A minibinder against a bacterial HipA N-terminal subdomain 1 domain-containing protein

The target was a bacterial HipA N-terminal subdomain 1 domain-containing protein.

Target sequence: MPHKLKVWLFNEPVGTLGLVNGRLSFEYAQEWLQNPQAMAISCALPLQAATFDDHLSRPFFAGLLPEGKMRQLIAQQLHVSGQNDFALLDHLGGECAGAISLLEQGQQHSVLGQTMGHPV

Starting binder sequence: MSKEEKLREIAQLVLKLAHMFSGAISRLLKNFYEMLENDKMVEQFISFMSRNPEKFREFLKERTDDPKEIDEIFDELEKLLKELQN

Folding the sequences together gives this model.
């Protein structure tokens, strides 16, 4: 089970999301911090070298996940807790791709979004 | 248009994009909208987008059924971004 996921913004590697003792941590890549054109991925995660603990990291990354009943159905299909954000992010991203790649399976041009949602 | 008015228009264009998508793409675009409303973050967003609007445009065009609408929004967005640099 991976303990780290690469985070990408528009196909640029911006940092690493890790899992330590059940808690999320986020760190910007040094190369991103040295990039004068870099931007923060969230107002809550300003550009800095220090890691962000679970309280700072989780709101942004958990916000990328499906909500409510859909989250629970997906977690059930994956045989993980619906509260295991890291496992859900890992599976939905497929690879250690960035936040945008986590969205790729949910490319939202679907005309069937009116049904019960996606198969679980 | 004043700088404040241009920033407000840019924010509205980003929000319009967010409503064209669902799921995590929509949530990410709403995050960008929030950055445009944050005095500490707005210049980072403007600087990043002014340099690389084509990557953002192409990313969204590949993920929508209406790439022409994306182009129209980005044409206006890039116009406003260029005007902020003057």
């Amino acid at each position: 089970m991976p303990h780290k996921l690469k985070v990408w913004l528009f196909n640029e590697p911006v940092g690493t999301l890790g899992l330590v003792n059940g808690r999320l941590s986020f760190e910007y890549a040094q190369e991103w911090l040295q990039n004068p054109q870099a931007m923060a991925i969230s107002c809550a995660l300003p550009l800095q070298a220090a890691t962000f603990d679970d309280h700072l990291s989780r709101p942004f990354f958990a916000g990328l996940l499906p909500e409510g009943k859909m989250r629970q159905l997906i977690a059930q299909q994956l045989h993980v807790s619906g509260q295991n954000d890291f496992a859900l992010l890992d599976h939905l991203g497929g690879e250690c791709a960035g936040a945008i790649s986590l969205l790729e399976q949910g490319q939202q041009h679907s005309v069937l979004g009116q049904t019960m949602g996606h198969p679980v | 248009m004043s700088k404040e008015e241009k920033l407000r228009e840019i924010a509205q264009l980003v929000l319009k994009l967010a409503h064209m998508f669902s799921g995590a793409i929509s949530r990410l675009l709403k995050n960008f909208y929030e950055m445009l409303e944050n005095d500490k973050m707005v210049e980072q967003f403007i600087s990043f987008m002014s340099r690389n609007p084509e990557k953002f445009r192409e990313f969204l065009k590949e993920r929508t059924d209406d790439p022409k609408e994306i182009d129209e929004i980005f044409d206006e967005l890039e116009k406003l971004l260029k005007e902020l640099q003057n």

All structures described here, and the effect of every mutation, were predicted by computation rather than measured.

Step 1. The mutation E34->D, in the binder's second helix, gave a higher predicted affinity. The shorter acid only grazed target C43, just as glutamate had, so its own contacts did not explain the gain. The differences lay elsewhere: binder I25 and L28 came to rest on target A97 and binder R27 reached target E67, while binder F59 left target F10. The benefit may have come from a small adjustment in how the helix sat. The variant became the incumbent.

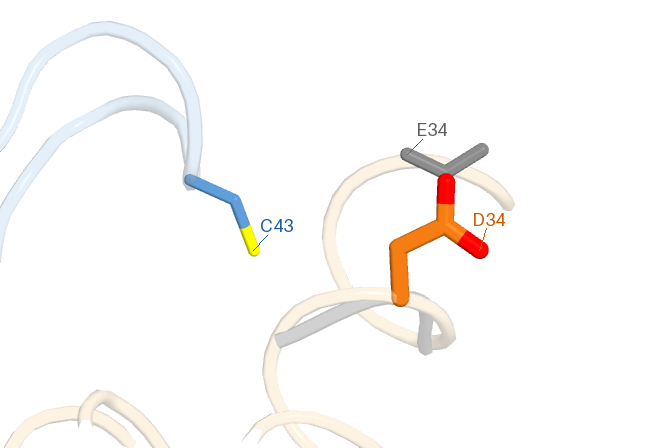
Binder E34->D beside target C43, with the old side chain in gray, the new one in orange and target residues in blue. Here and below, any dashes link polar atoms that lie close in one sampled model; the discussion ignores those that don't recur across predictions.

Step 2. With Q44->F/R51->L/F56->L, all in the third helix, predicted affinity was far lower, and the binder could no longer be placed reliably. In the incumbent, Q44 had lain against target M39 and hydrogen-bonded to the backbone of target A40. Binder R51 had formed a salt bridge with target E12 and a hydrogen bond with target Q37, and binder F56 had touched target F10 and A99. Neither phenylalanine nor leucine has a side chain that can make such polar bonds, which offered a plausible explanation, although no single mutation could be blamed.

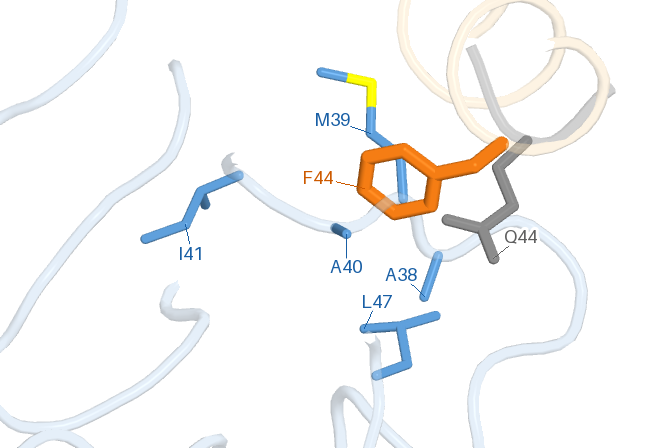
Binder Q44->F, overlaid on the earlier design's pose, with target A38, M39, A40, I41 and L47.

Step 3. N31->T, in the second helix, lowered predicted affinity. The asparagine had hydrogen-bonded to the backbone of target I41 and leaned on target S42, whereas threonine made only glancing contact with those residues and with target F60. Threonine is also polar, but it branches close to the main chain, and its hydroxyl probably could not reach as far as the amide had. Asparagine was retained.

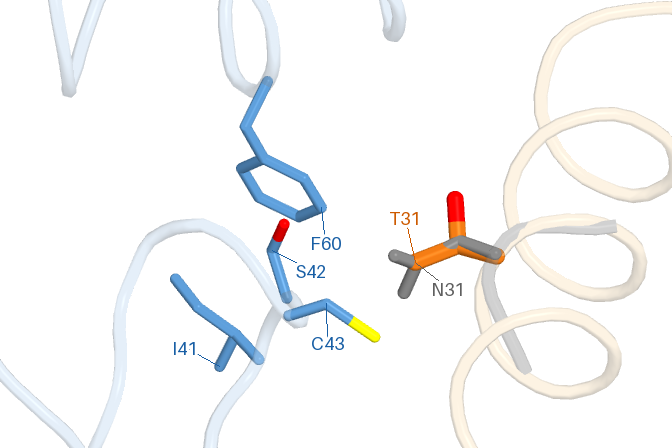
Binder N31->T with target I41, S42, C43 and F60.

Step 4. For I25->N/F48->E, predicted affinity fell steeply, and no dependable complex emerged. Binder I25, in the second helix, had touched target A97. Binder F48, in the third, had occupied a largely hydrophobic site formed by target L9, F10, W32 and M39, with target E12 alongside. Glutamate there would bring a charge among nonpolar groups and close to another acid. This seemed the likelier cause, but the simultaneous loss of the isoleucine may have contributed.

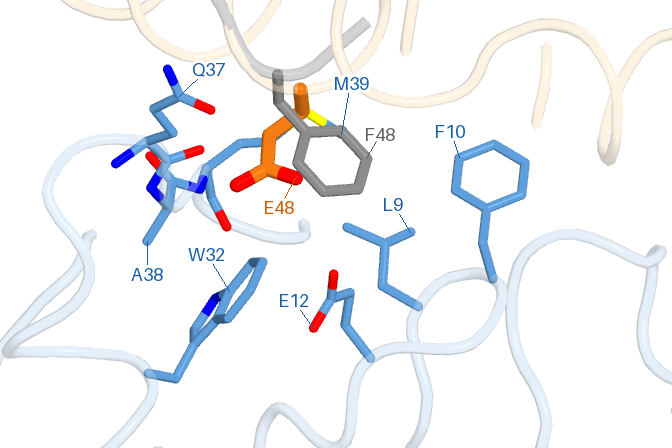
Binder F48->E, overlaid on the earlier design's pose, with target L9, F10, E12, W32 and M39.

Step 5. F48->R/K55->R likewise produced a far lower predicted affinity and left the binding mode uncertain. The mutation at binder position 55 kept the charge of a third-helix lysine that had touched target N11. The more drastic change again put a charge in place of the F48 ring, this time one that might have complemented target E12. Taken with step 4, the result suggested that the site around target F10 and W32 suited a hydrophobic group better than a charge of either sign, though F48 was never mutated alone.

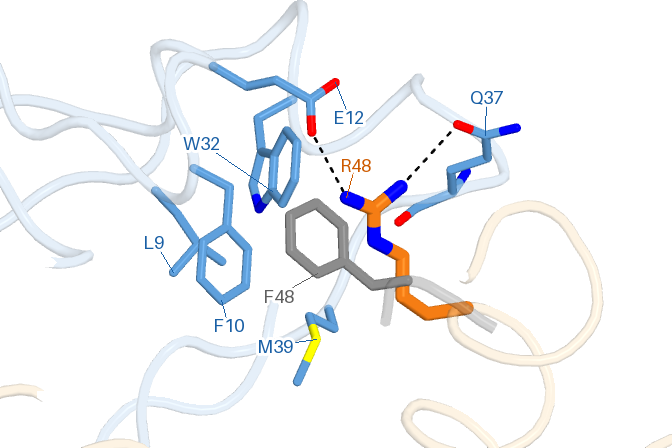
Binder F48->R with target L9, F10, E12, W32, Q37 and M39.

Step 6. The combination A24->V/R51->A/K55->S was lower in predicted affinity than the incumbent. The binder settled in a different position, with the valine in its second helix meeting target C96 where alanine had met target L64. Alanine at binder position 51 still touched target Q37 but lost the hydrogen bond to it and the salt bridge to target E12, and serine at 55 scarcely reached target N11. Binder R27 also lost its salt bridge to target E67, and binder L28 left target F60. Either added bulk at 24 or the trimming of the third helix could have caused the displacement.

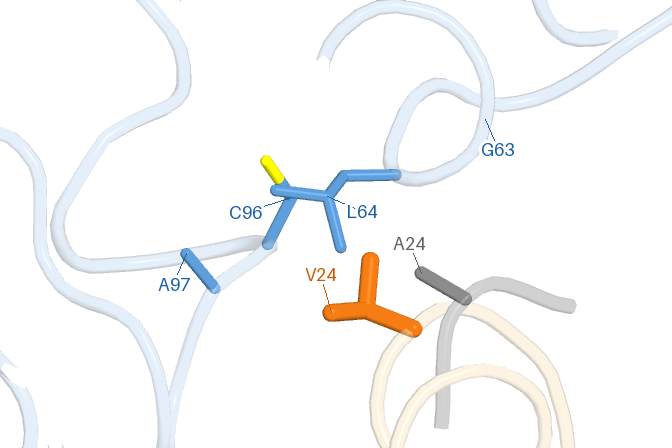
Binder A24->V with target G63, L64, C96 and A97.

Step 7. Predicted affinity was lower after R51->Y/F56->L. Tyrosine stayed against target Q37, but it did not reproduce arginine's hydrogen bond and, being neutral, could not form the salt bridge to target E12. Leucine kept contact with target F10 but not with target A99. Each mutation thus gave something up. Because this variant still formed a well-defined complex, F56->L alone was unlikely to account for the much larger drop in step 2.

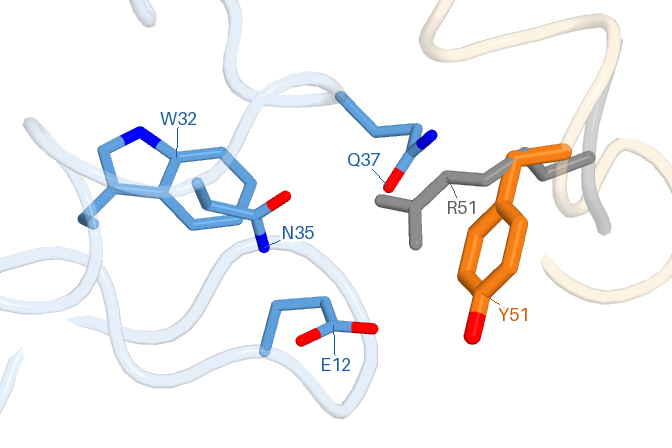
Binder R51->Y with target E12, W32, N35 and Q37.

Step 8. M35->L/F59->M raised predicted affinity. In the second helix, methionine had touched target M39, A40 and C43, while the leucine sat against target S42 and C43. In the third helix, the new methionine kept the phenylalanine's contact with target G98 but not that with target A97. Elsewhere, binder N31 gained target F60, binder K55 moved from target N11 to F10, and binder L28 and F56 lost target A99. Leucine, which favors helices and is less flexible than methionine, may have fitted better beside target C43, but the two mutations were not separated. Both passed into the new incumbent.

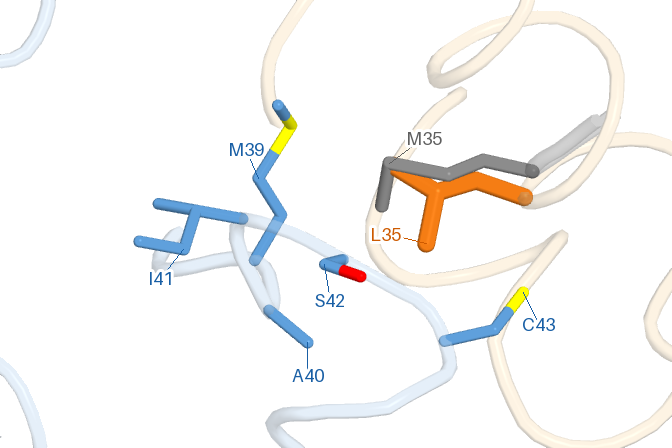
Binder M35->L with target M39, A40, I41, S42 and C43.

Step 9. The pair F32->Y/R51->L brought a large fall in predicted affinity, with no trustworthy placement of the binder. Binder F32, in the second helix, had rested on target M39, and tyrosine added a hydroxyl that could be costly to bury near that nonpolar side chain. Leucine at binder position 51 removed the charge that had paired with target E12. R51->L had also been part of step 2, so the fall could not be assigned to the hydroxyl alone.

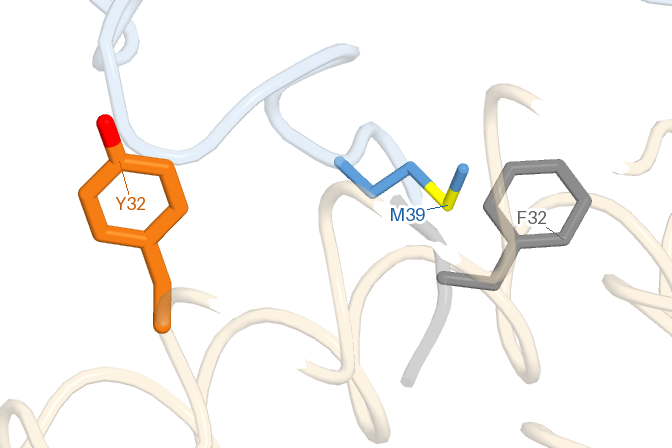
Binder F32->Y, overlaid on the earlier design's pose, with target M39.

Step 10. F32->R, made alone, left predicted affinity far lower and the complex unresolved. Here the effect belonged to one position. A flexible, charged side chain had replaced the ring lying against target M39, and it probably could not supply the same nonpolar surface. This agreed with step 9 in suggesting that binder position 32 tolerated polarity poorly.

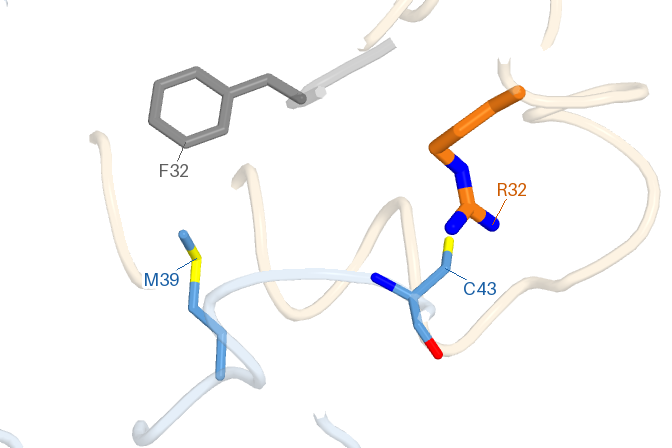
Binder F32->R, overlaid on the earlier design's pose, with target M39 and C43.

Step 11. After T64->S, predicted affinity was essentially unchanged. This binder loop position made no lasting contact with the target as either threonine or serine, so removing a methyl group had little to disturb. A salt bridge appeared between the neighboring binder R63 and target E95 without any evident benefit. The incumbent stood.

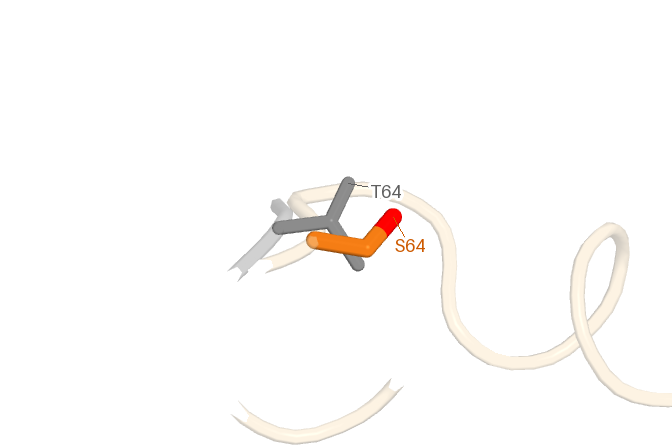
Binder T64->S, with no target residue near enough to be drawn.

Step 12. D34->N/F56->V resulted in a lower predicted affinity. Asparagine brushed target C43 as aspartate had, and valine remained in contact with target F10, while binder R27 lost its salt bridge to target E67. Valine offers much less surface than phenylalanine and is less comfortable in a helix, so it may have covered target F10 less well. An indirect effect of neutralizing binder position 34 was also possible.

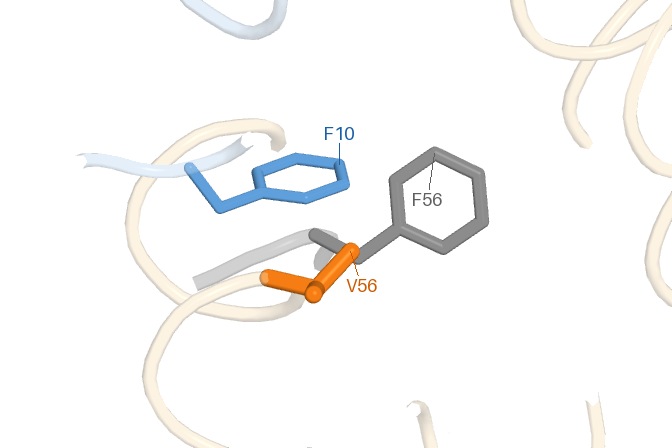
Binder F56->V with target F10.

Step 13. K55->A/F56->I also reduced predicted affinity. Both original binder residues had lain against target F10; isoleucine kept that contact, but alanine did not. Binder F32 gained target L9 and F10, evidently without making up the difference. Leucine, valine and isoleucine at position 56 had now each appeared in variants predicted to bind more weakly. This hinted at a preference for an aromatic ring beside target F10, although each had been accompanied by another mutation.

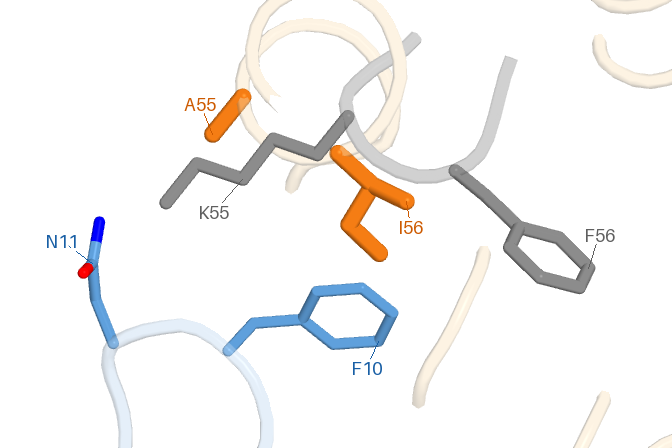
Binder K55->A/F56->I with target F10 and N11.

Step 14. With I25->F/R63->W, predicted affinity was lower. The phenylalanine kept isoleucine's contact with target A97 and extended to target G98. The tryptophan, in the third helix, reached target T115 and H118, whereas arginine had only skimmed target G98. The contacts did not explain the decline, but the step showed that larger rings touching more of the target need not improve a prediction.

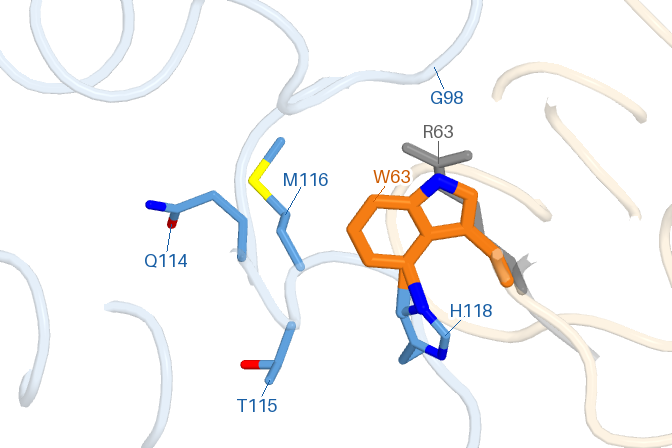
Binder R63->W with target G98, Q114, T115, M116 and H118.

Step 15. R27->F/D39->E/M59->Y gave a higher predicted affinity. In the second helix, R27 had hydrogen-bonded to the backbone of target G63 and L65 and formed a salt bridge with target E67. Phenylalanine gave up these bonds and lay across target F60, G63 and L64, where the glycine's lack of a side chain leaves room for a flat ring. Tyrosine at binder position 59 covered target A97 and G98 and added a hydrogen bond to the backbone of G98. Binder position 39, in a loop, stayed clear of the target. Elsewhere, binder M49 gained target F10, while binder F32 left target M39 and binder Q44 lost its hydrogen bond to target A40. The two rings were the likeliest contributors, though neither was tested alone, and all three mutations entered the incumbent.

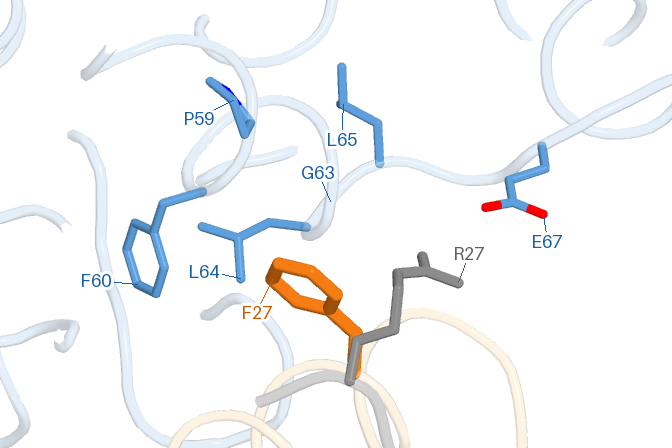
Binder R27->F with target P59, F60, G63, L64, L65 and E67.

Step 16. The single mutation L35->T made predicted affinity far lower. Leucine had been seated on target S42 and C43, whereas threonine made only marginal contact with C43. Binder M41, F48 and N52 also lost contact with target A40, E12 and F10, respectively, although binder F32 and Q44 recovered the interactions lost in step 15. Since methionine and leucine had both been accommodated here, the position appeared to need a nonpolar side chain long enough to reach the target loop around C43.

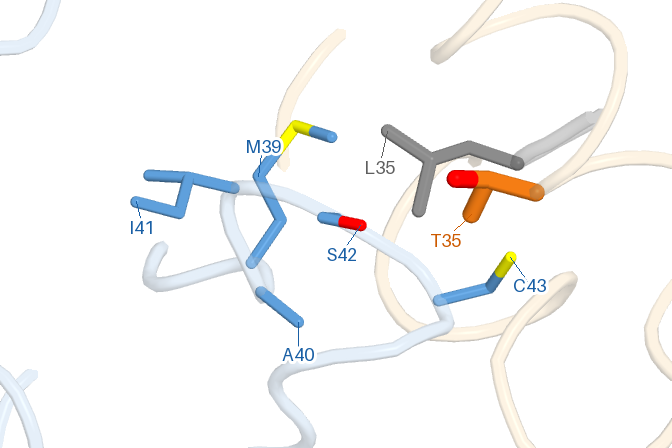
Binder L35->T with target M39, A40, I41, S42 and C43.

Step 17. Predicted affinity was higher with S47->N, in the third helix. Neither serine nor asparagine made persistent contact with the target, so any effect was presumably indirect. Binder F32 returned to target M39, and binder Q44 regained its hydrogen bond to the backbone of target A40. These may have helped, but both had also returned in step 16, so they did not guarantee a gain. The variant replaced the incumbent.

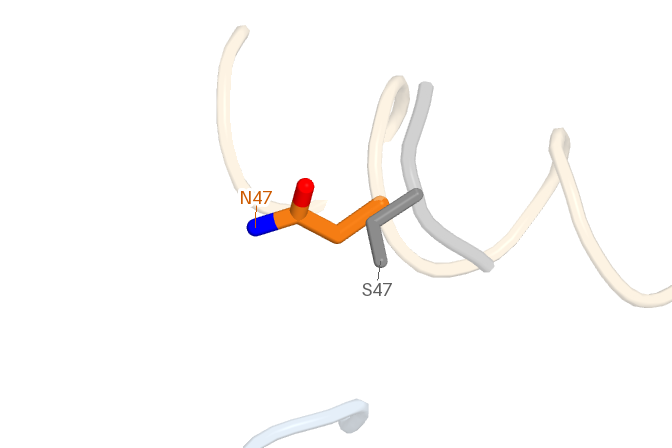
Binder S47->N, with no target residue near enough to be drawn.

Step 18. K30->R, in the second helix, was far lower in predicted affinity, and the binder's position on the target became uncertain. The lysine had made no stable contact with the target, and arginine preserved its charge. Nothing in the contacts accounted for so large an effect, and lysine was kept.

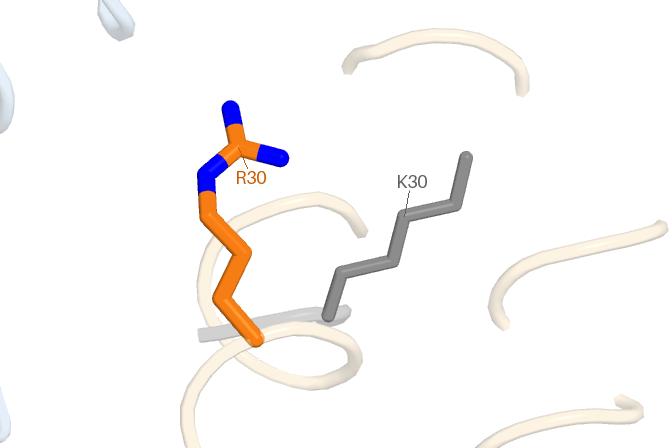
Binder K30->R, overlaid on the earlier design's pose, with no target residue near enough to be drawn.

Step 19. A24->F/F27->N/M41->E sharply lowered predicted affinity and yielded no credible complex. Binder A24 had sat against target L64, where a large ring may not have fitted. Asparagine at binder position 27 removed the ring covering target F60, G63 and L64. Glutamate in the binder's loop introduced a charge where M41 had nestled against target A40, C43 and P46. Any of these could have been damaging, and their effects could not be separated.

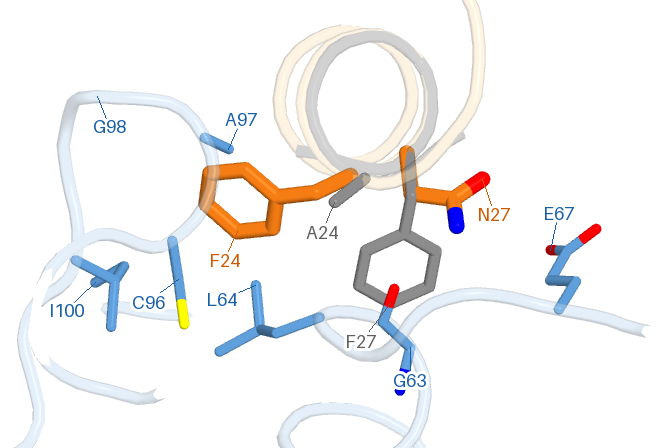
Binder A24->F/F27->N, overlaid on the earlier design's pose, with target G63, L64, E67, C96, A97, G98 and I100.

The best design was the incumbent from step 17, which differed from the start by R27->F/E34->D/M35->L/D39->E/S47->N/F59->Y. Its predicted affinity was far higher than that of the starting binder, and its interface was modelled with confidence.

Final binder sequence: MSKEEKLREIAQLVLKLAHMFSGAISFLLKNFYDLLENEKMVEQFINFMSRNPEKFREYLKERTDDPKEIDEIFDELEKLLKELQN

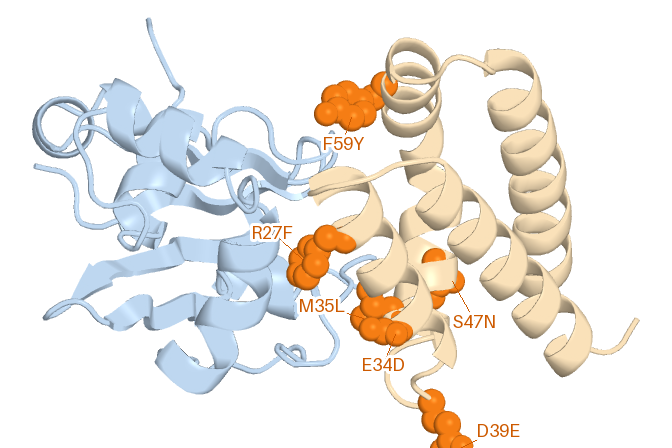
The whole final complex, with the target in pale blue, the binder in pale orange and the side chains that differ from the start as orange spheres.

The predictions favored a mainly hydrophobic interface built from the binder's second and third helices and the loop between them. On the second helix, the preferred set was a small residue at 24 against target L64, phenylalanine at 27 over target F60, G63 and L64, leucine at 28 against target F60 and I100, phenylalanine at 32 on target M39, and leucine at 35 on target S42 and C43. Binder M41 extended this surface to target P46. On the third helix, the preference was for aromatic rings: F48 among target L9, F10, W32 and M39, F56 beside target F10, and Y59 over target A97 and G98.

The favored polar residues were those able to reach the target's backbone, with binder N31 bonding to target I41, binder Q44 to target A40 and binder Y59 to target G98. Every variant lacking binder R51 had a lower predicted affinity, although in the final model this arginine touched target Q37 without its earlier salt bridge. The predictions disfavored charge at binder positions 32 and 48, threonine at 31 and 35, smaller aliphatic residues at 56 and added bulk at 24. Of these, the evidence was firmest for 31, 32 and 35, which were mutated alone. They also favored D34, N47 and K30, for reasons that those residues' own contacts did not reveal.